Biochemist: Which surface does the binder cover on this target, the putative Se/S carrier protein-like domain-containing protein from Lactobacillaceae?

The target sequence is MHAEYGLVVFDSTHEAIKTETLAKNNHFHARLIGTPGKIVAGCGLSLRFEMDDTNQLKKLLDNNNVSYKGFYHALRDGIKSSYTVIK

The starting design, a 74-residue minibinder, is SAAEARRRAEIKLLTGWLKKRIAEAKSPKEVREALETFREAAGLPLKYTAKQVKELFKEKAGGGLLDDMIEAAQ

Predicted structure:
Amino acid sequence: MHAEYGLVVFDSTHEAIKTETLAKNNHFHARLIGTPGKIVAGCGLSLRFEMDDTNQLKKLLDNNNVSYKGFYHALRDGIKSSYTVIK
Amino acid sequence: SAAEARRRAEIKLLTGWLKKRIAEAKSPKEVREALETFREAAGLPLKYTAKQVKELFKEKAGGGLLDDMIEAAQ
Repeated sequence: MHAEYGLVVFDSTHEAIKTETLAKNNHFHARLIGTPGKIVAGCGLSLRFEMDDTNQLKKLLDNNNVSYKGFYHALRDGIKSSYTVIK
Repeated sequence: SAAEARRRAEIKLLTGWLKKRIAEAKSPKEVREALETFREAAGLPLKYTAKQVKELFKEKAGGGLLDDMIEAAQ
């Protein structure tokens, strides 16, 4: 089974929860998940979103002054997972 | 201590998020997924049975069962 998705990683739980609400209110298909252990982060929640929405979501967050640690491209192939920072 | 107060505040935020996700859930499976996300994020040894998941789904987390489960995990 193969899965490809984006993640927004945060330094605080408060920012992660607020960002999920913001994204959903702006009609993004996004939800919080547990931050993968391979990613160094300040909190245990990350926002999963559709890769095609990367630029639009980043613009939304920046326009709303959301504090996030970074955006990641996630690829899961069975039990194998890899994460790459999106610049 | 300040560290203990910060941890209690974080669990309270996560609990509020969890209650909202359970209230919005469309199936017991979505309740289970929210509980798993909460357990990982909170770092709590949260335990639950299939019966409890179904009860949480039916009550939309309004019956006090969730609060009892979280308290027991602390």

Structural biologist: It covers a target helix bearing T13, H14, I17, E20 and K24, and neighbouring strand residues including L32, I33 and L45. The binder meets this patch with its first two helices. Every structure and binding effect we discuss is predicted by computation, not measured.

Biochemist: What does E to K at position 71 of the binder do?

Structural biologist: The predicted effect is positive, and this variant becomes the template, the design on which further substitutions are made. Position 71, in helix 4, holds no steady target contact with either residue. Elsewhere, binder T37 gains packing and a backbone hydrogen bond with target L32, while binder L13 leaves target H14. Any benefit seems indirect.

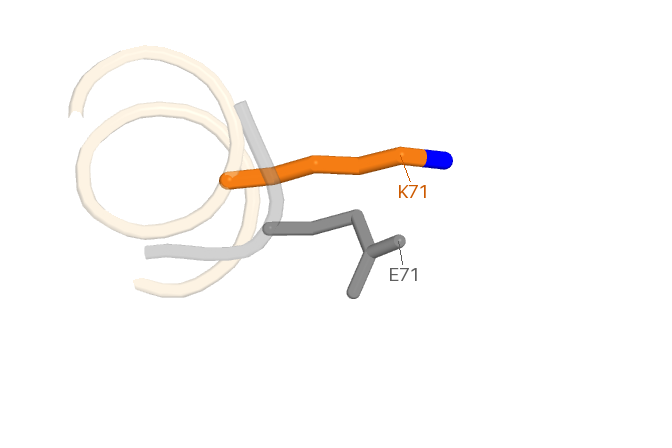
E to K at position 71, with the old side chain gray and the new orange; target residues, blue in close-ups, are too distant to appear here. In every panel, a dashed line is a polar contact in that particular model; only those that persist from model to model count as bonds in the text.

Biochemist: And L to G at position 14?

Structural biologist: That has a strongly negative predicted effect. In helix 1, L14 rests against target T13 and L45, and with glycine the binder cannot be placed reliably. Glycine removes the hydrophobic side chain and may also loosen the helix.

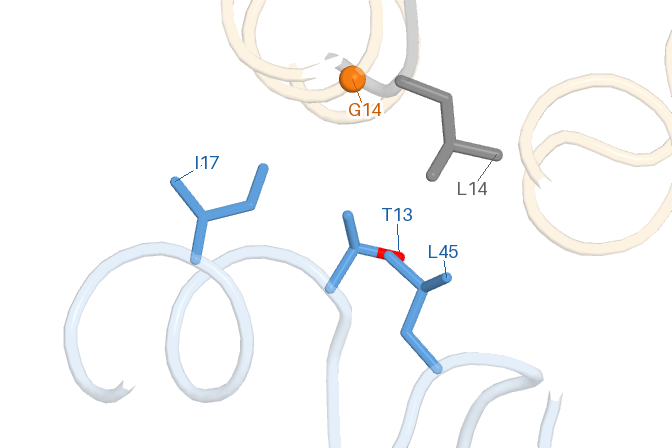
L to G at position 14, with target T13, I17 and L45.

Biochemist: What about E to Q at position 40?

Structural biologist: The predicted effect is neutral, so the template keeps E40. This helix 2 glutamate grazes target G34, whereas glutamine settles against it. Binder T37 loses its contacts with target L32, so either the changes offset each other or neither matters much.

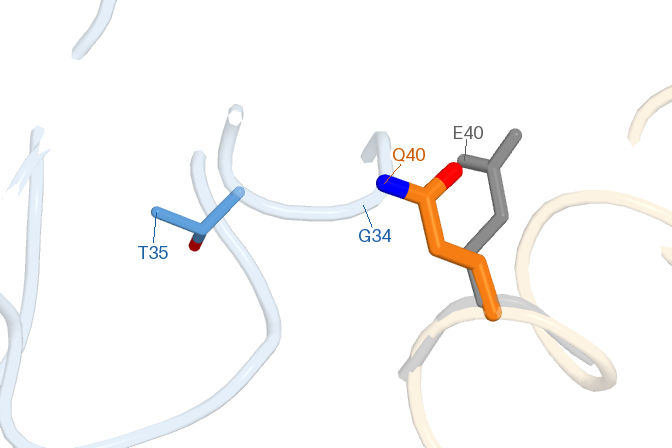
E to Q at position 40, beside target G34 and T35.

Biochemist: How does L to K at position 13 fare?

Structural biologist: Its predicted effect is strongly negative. In the template, this helix 1 leucine lies against target T13, but lysine finds no lasting partner. The hydrogen bond from binder W17 to target E20 also goes, as do binder T37's contacts with target L32. A flexible, charged side chain probably makes a poor packing surface here.

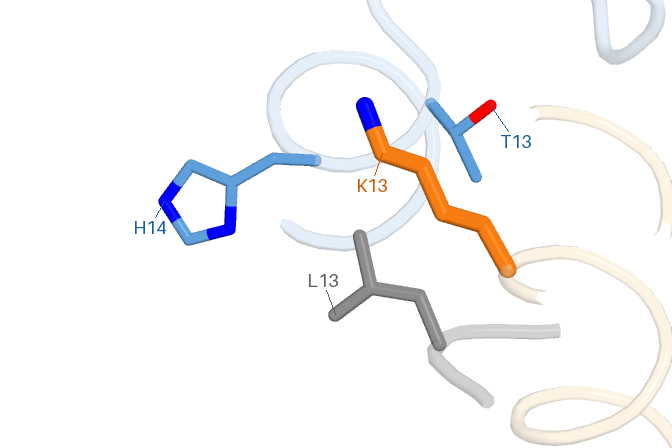
L to K at position 13, with target T13 and H14.

Biochemist: And W to F at position 17?

Structural biologist: Here the predicted effect is negative. From helix 1, W17 covers target I17 and L32 and hydrogen-bonds to target E20. Phenylalanine keeps the packing but lacks the ring NH that makes the bond, which may explain the cost. Binder T37 also lets go of target L32.

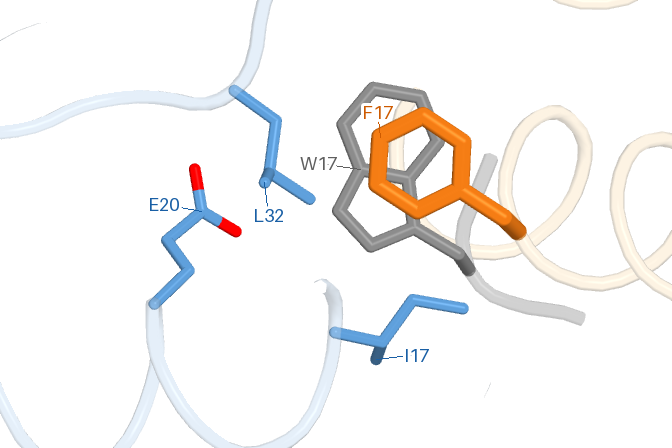
W to F at position 17, with target I17, E20 and L32.

Biochemist: What happens with R to H at position 21?

Structural biologist: Predicted binding is essentially unchanged, and R21 stays. This helix 1 arginine forms a salt bridge with target E20 but sits near the like charge of target K24. Histidine hydrogen-bonds to E20 instead, perhaps trading some attraction for less repulsion.

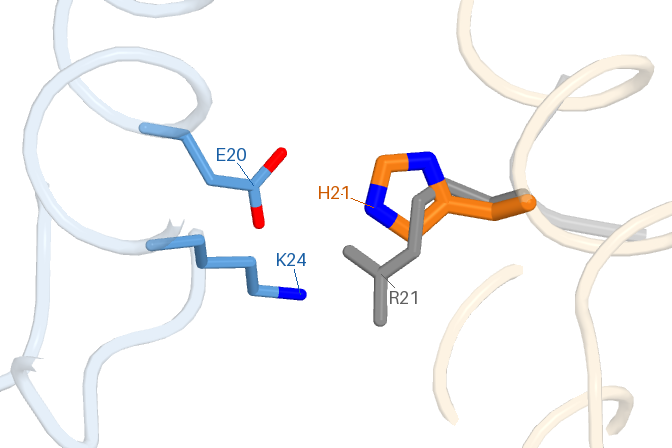
R to H at position 21, near target E20 and K24.

Biochemist: What about W to L at position 17?

Structural biologist: The predicted effect is negative, and large. Leucine still reaches target I17, but loses both the packing with target L32 and the hydrogen bond to target E20. Binder T37 again parts from L32. Taken with the phenylalanine variant, this suggests that a broad ring spanning the target's helix and strand matters.

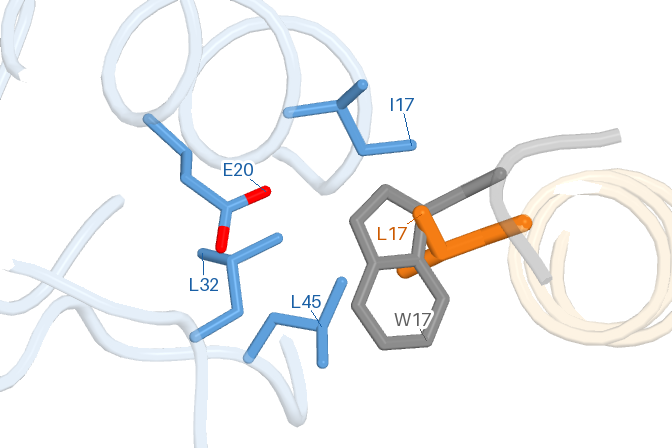
W to L at position 17, with target I17, E20, L32 and L45.

Biochemist: And R to D at position 21?

Structural biologist: The prediction is a strongly negative effect. Where arginine pairs with target E20, aspartate leaves the complex without a dependable arrangement. A likely reason is that it brings a negative charge toward that glutamate.

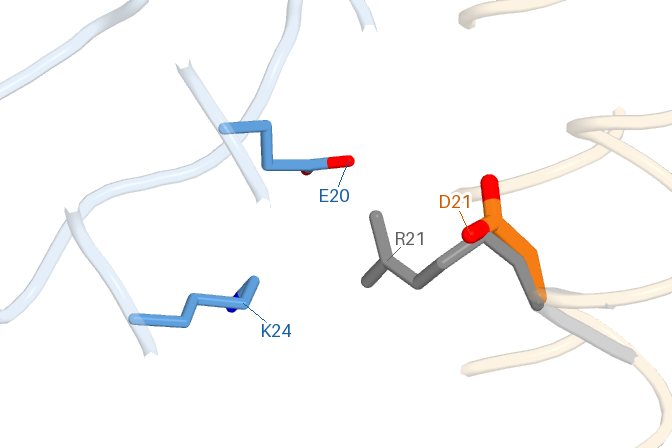
R to D at position 21, laid onto the template's pose, with target E20 and K24.

Biochemist: How about R to Y at position 21?

Structural biologist: This variant has a negative predicted effect. The salt bridge disappears, and tyrosine only brushes target E20, K24 and R31. Unlike histidine, it supplies no replacement bond to E20, which plausibly accounts for the difference.

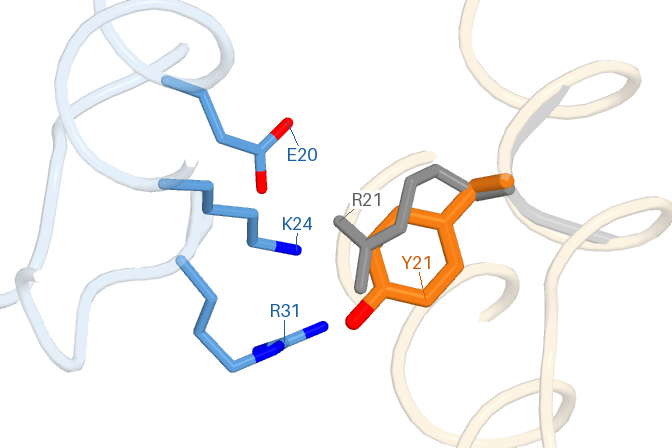
R to Y at position 21, with target E20, K24 and R31.

Biochemist: What does E to G at position 10 do?

Structural biologist: Its effect is predicted to be strongly negative. E10, in helix 1, leans on target T13 and hydrogen-bonds to it, while the glycine variant has no well-defined binding mode. The lost contact, a more flexible helix or both could be responsible.

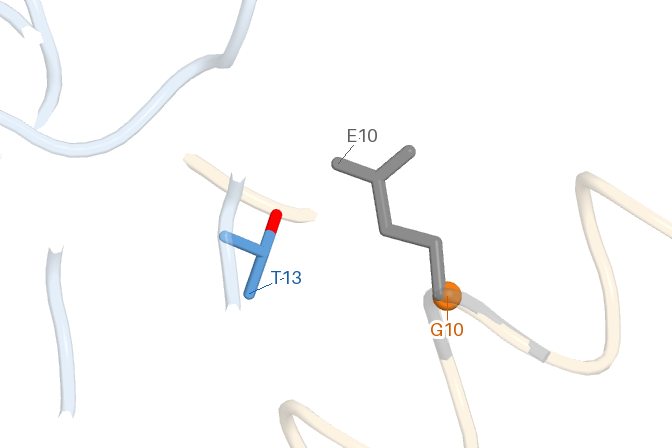
E to G at position 10, laid onto the template's pose, with target T13.

Biochemist: And A to H at position 41?

Structural biologist: A large negative effect is predicted. A41, in helix 2, nestles against target L45, and with histidine the binder's placement becomes uncertain. The space probably fits a methyl group much better than a polar ring.

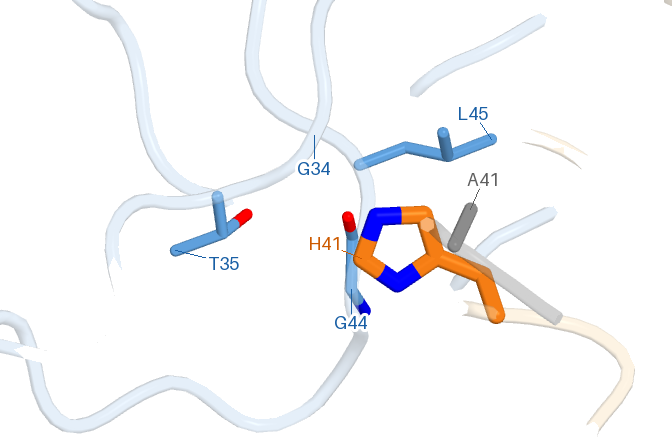
A to H at position 41, with target G34, T35, G44 and L45.

Biochemist: What about L to N at position 13?

Structural biologist: The predicted effect is sharply negative. Leucine contacts target T13, whereas asparagine yields no trustworthy complex. The two are similar in size, so the nonpolar surface seems important, though asparagine is also a poorer helix former.

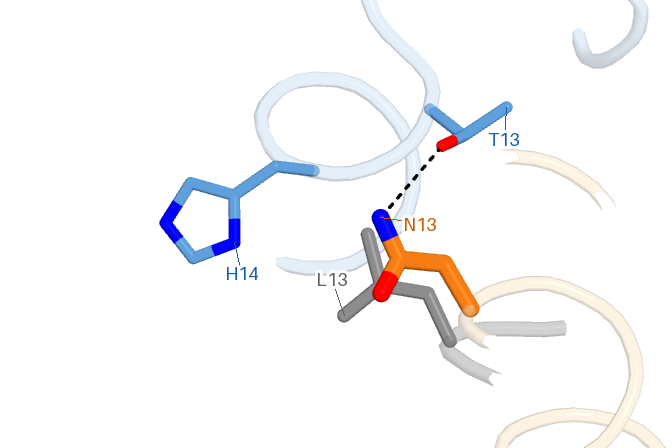
L to N at position 13, beside target T13 and H14.

Biochemist: How does Q to N at position 52 fare?

Structural biologist: The predicted effect is strongly positive, and N52 joins K71 in the new template. Neither glutamine nor the shorter asparagine makes steady contact with the target from this loop. Elsewhere, binder E33 now lies against target R31, binder R21 avoids the close charge encounter with target K24, and binder L14 leaves target T13. The loop may adjust how the helices sit, but the contacts do not establish why the gain is so large.

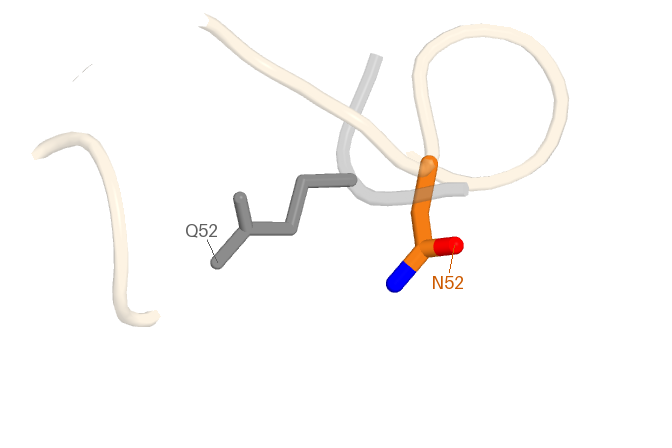
Q to N at position 52, with the old binder laid onto the new pose and no target residue near enough to draw.

Biochemist: And E to D at position 40?

Structural biologist: The predicted effect is about neutral, so E40 remains. In this template, glutamate touches target G34 and hydrogen-bonds to its backbone. The shorter aspartate hardly reaches it, while binder R21 gains packing with target E20. The bond to G34 appears dispensable.

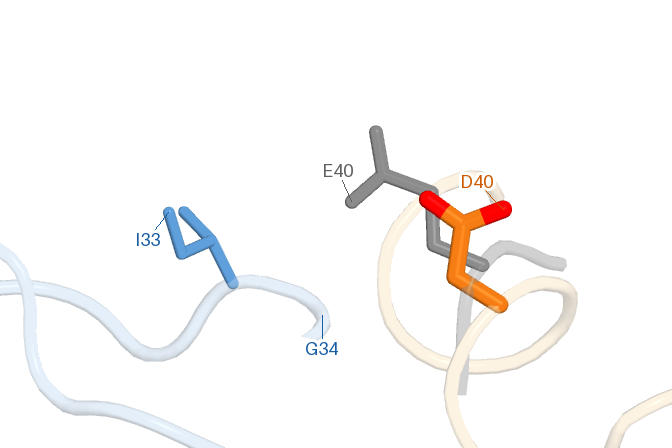
E to D at position 40, with target I33 and G34.

Biochemist: What happens with E to L at position 33?

Structural biologist: Its predicted effect is negative. From helix 2, E33 both lies along target R31 and forms a salt bridge with it. Leucine preserves only the packing, and binder R21 again comes close to the charge of target K24. The charge pairing therefore seems useful.

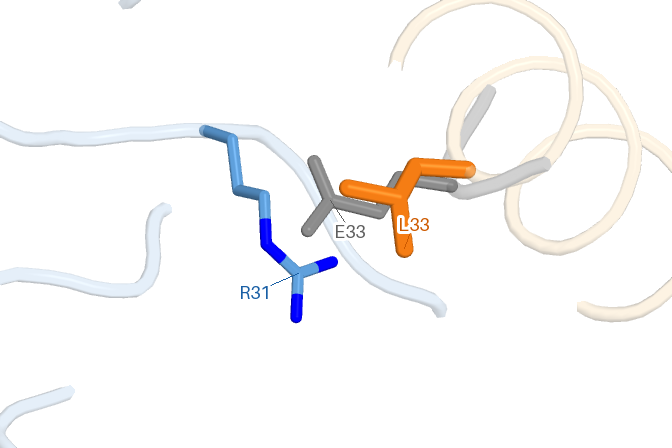
E to L at position 33, beside target R31.

Biochemist: And L to F at position 13?

Structural biologist: That gives a strongly negative predicted effect. L13 now fits against target T13 and H14, and with phenylalanine no convincing docking emerges. Alongside lysine and asparagine, this suggests that the site needs leucine's shape as well as its hydrophobicity.

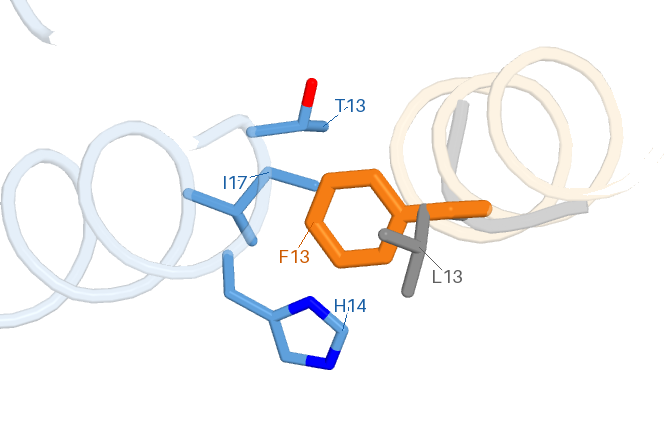
L to F at position 13, laid onto the template's pose, with target T13, H14 and I17.

Biochemist: Which design comes out best overall?

Structural biologist: The one combining E to K at position 71 with Q to N at position 52. It is predicted to bind far better than the starting design, and its interface is modelled with confidence.

Its sequence is SAAEARRRAEIKLLTGWLKKRIAEAKSPKEVREALETFREAAGLPLKYTAKNVKELFKEKAGGGLLDDMIKAAQ

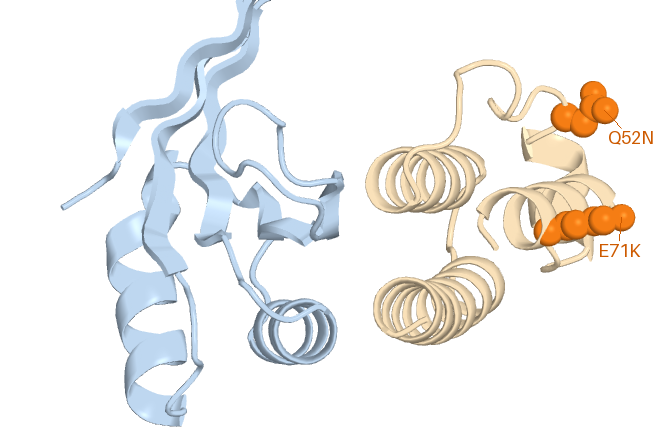
The whole final complex, with the target pale blue, the binder pale orange and the substituted side chains, N52 and K71, as orange spheres.

Biochemist: So what does this target want from a binder?

Structural biologist: The predictions favor a closely fitted hydrophobic centre. On the binder, that means L13 against target T13 and H14, L14 and a small A41 against target L45, and W17 spanning target I17 and L32 while hydrogen-bonding to target E20.

Around that centre, they favor complementary polar groups: arginine or histidine at binder position 21 for target E20, and glutamate at position 33 for target R31. Binder T37 bonds to the backbone of target L32, though no variant tests it directly, and position 40 accepts glutamate, glutamine or aspartate. Binder E10 is preferred over glycine despite not being among the final contacts, and N52 and K71 help without steadily touching the target.

The predictions argue against glycine at binder positions 10 and 14, polar or aromatic replacements at 13, smaller side chains at 17, aspartate or tyrosine at 21, losing the charge at 33, and a bulky residue such as histidine at 41.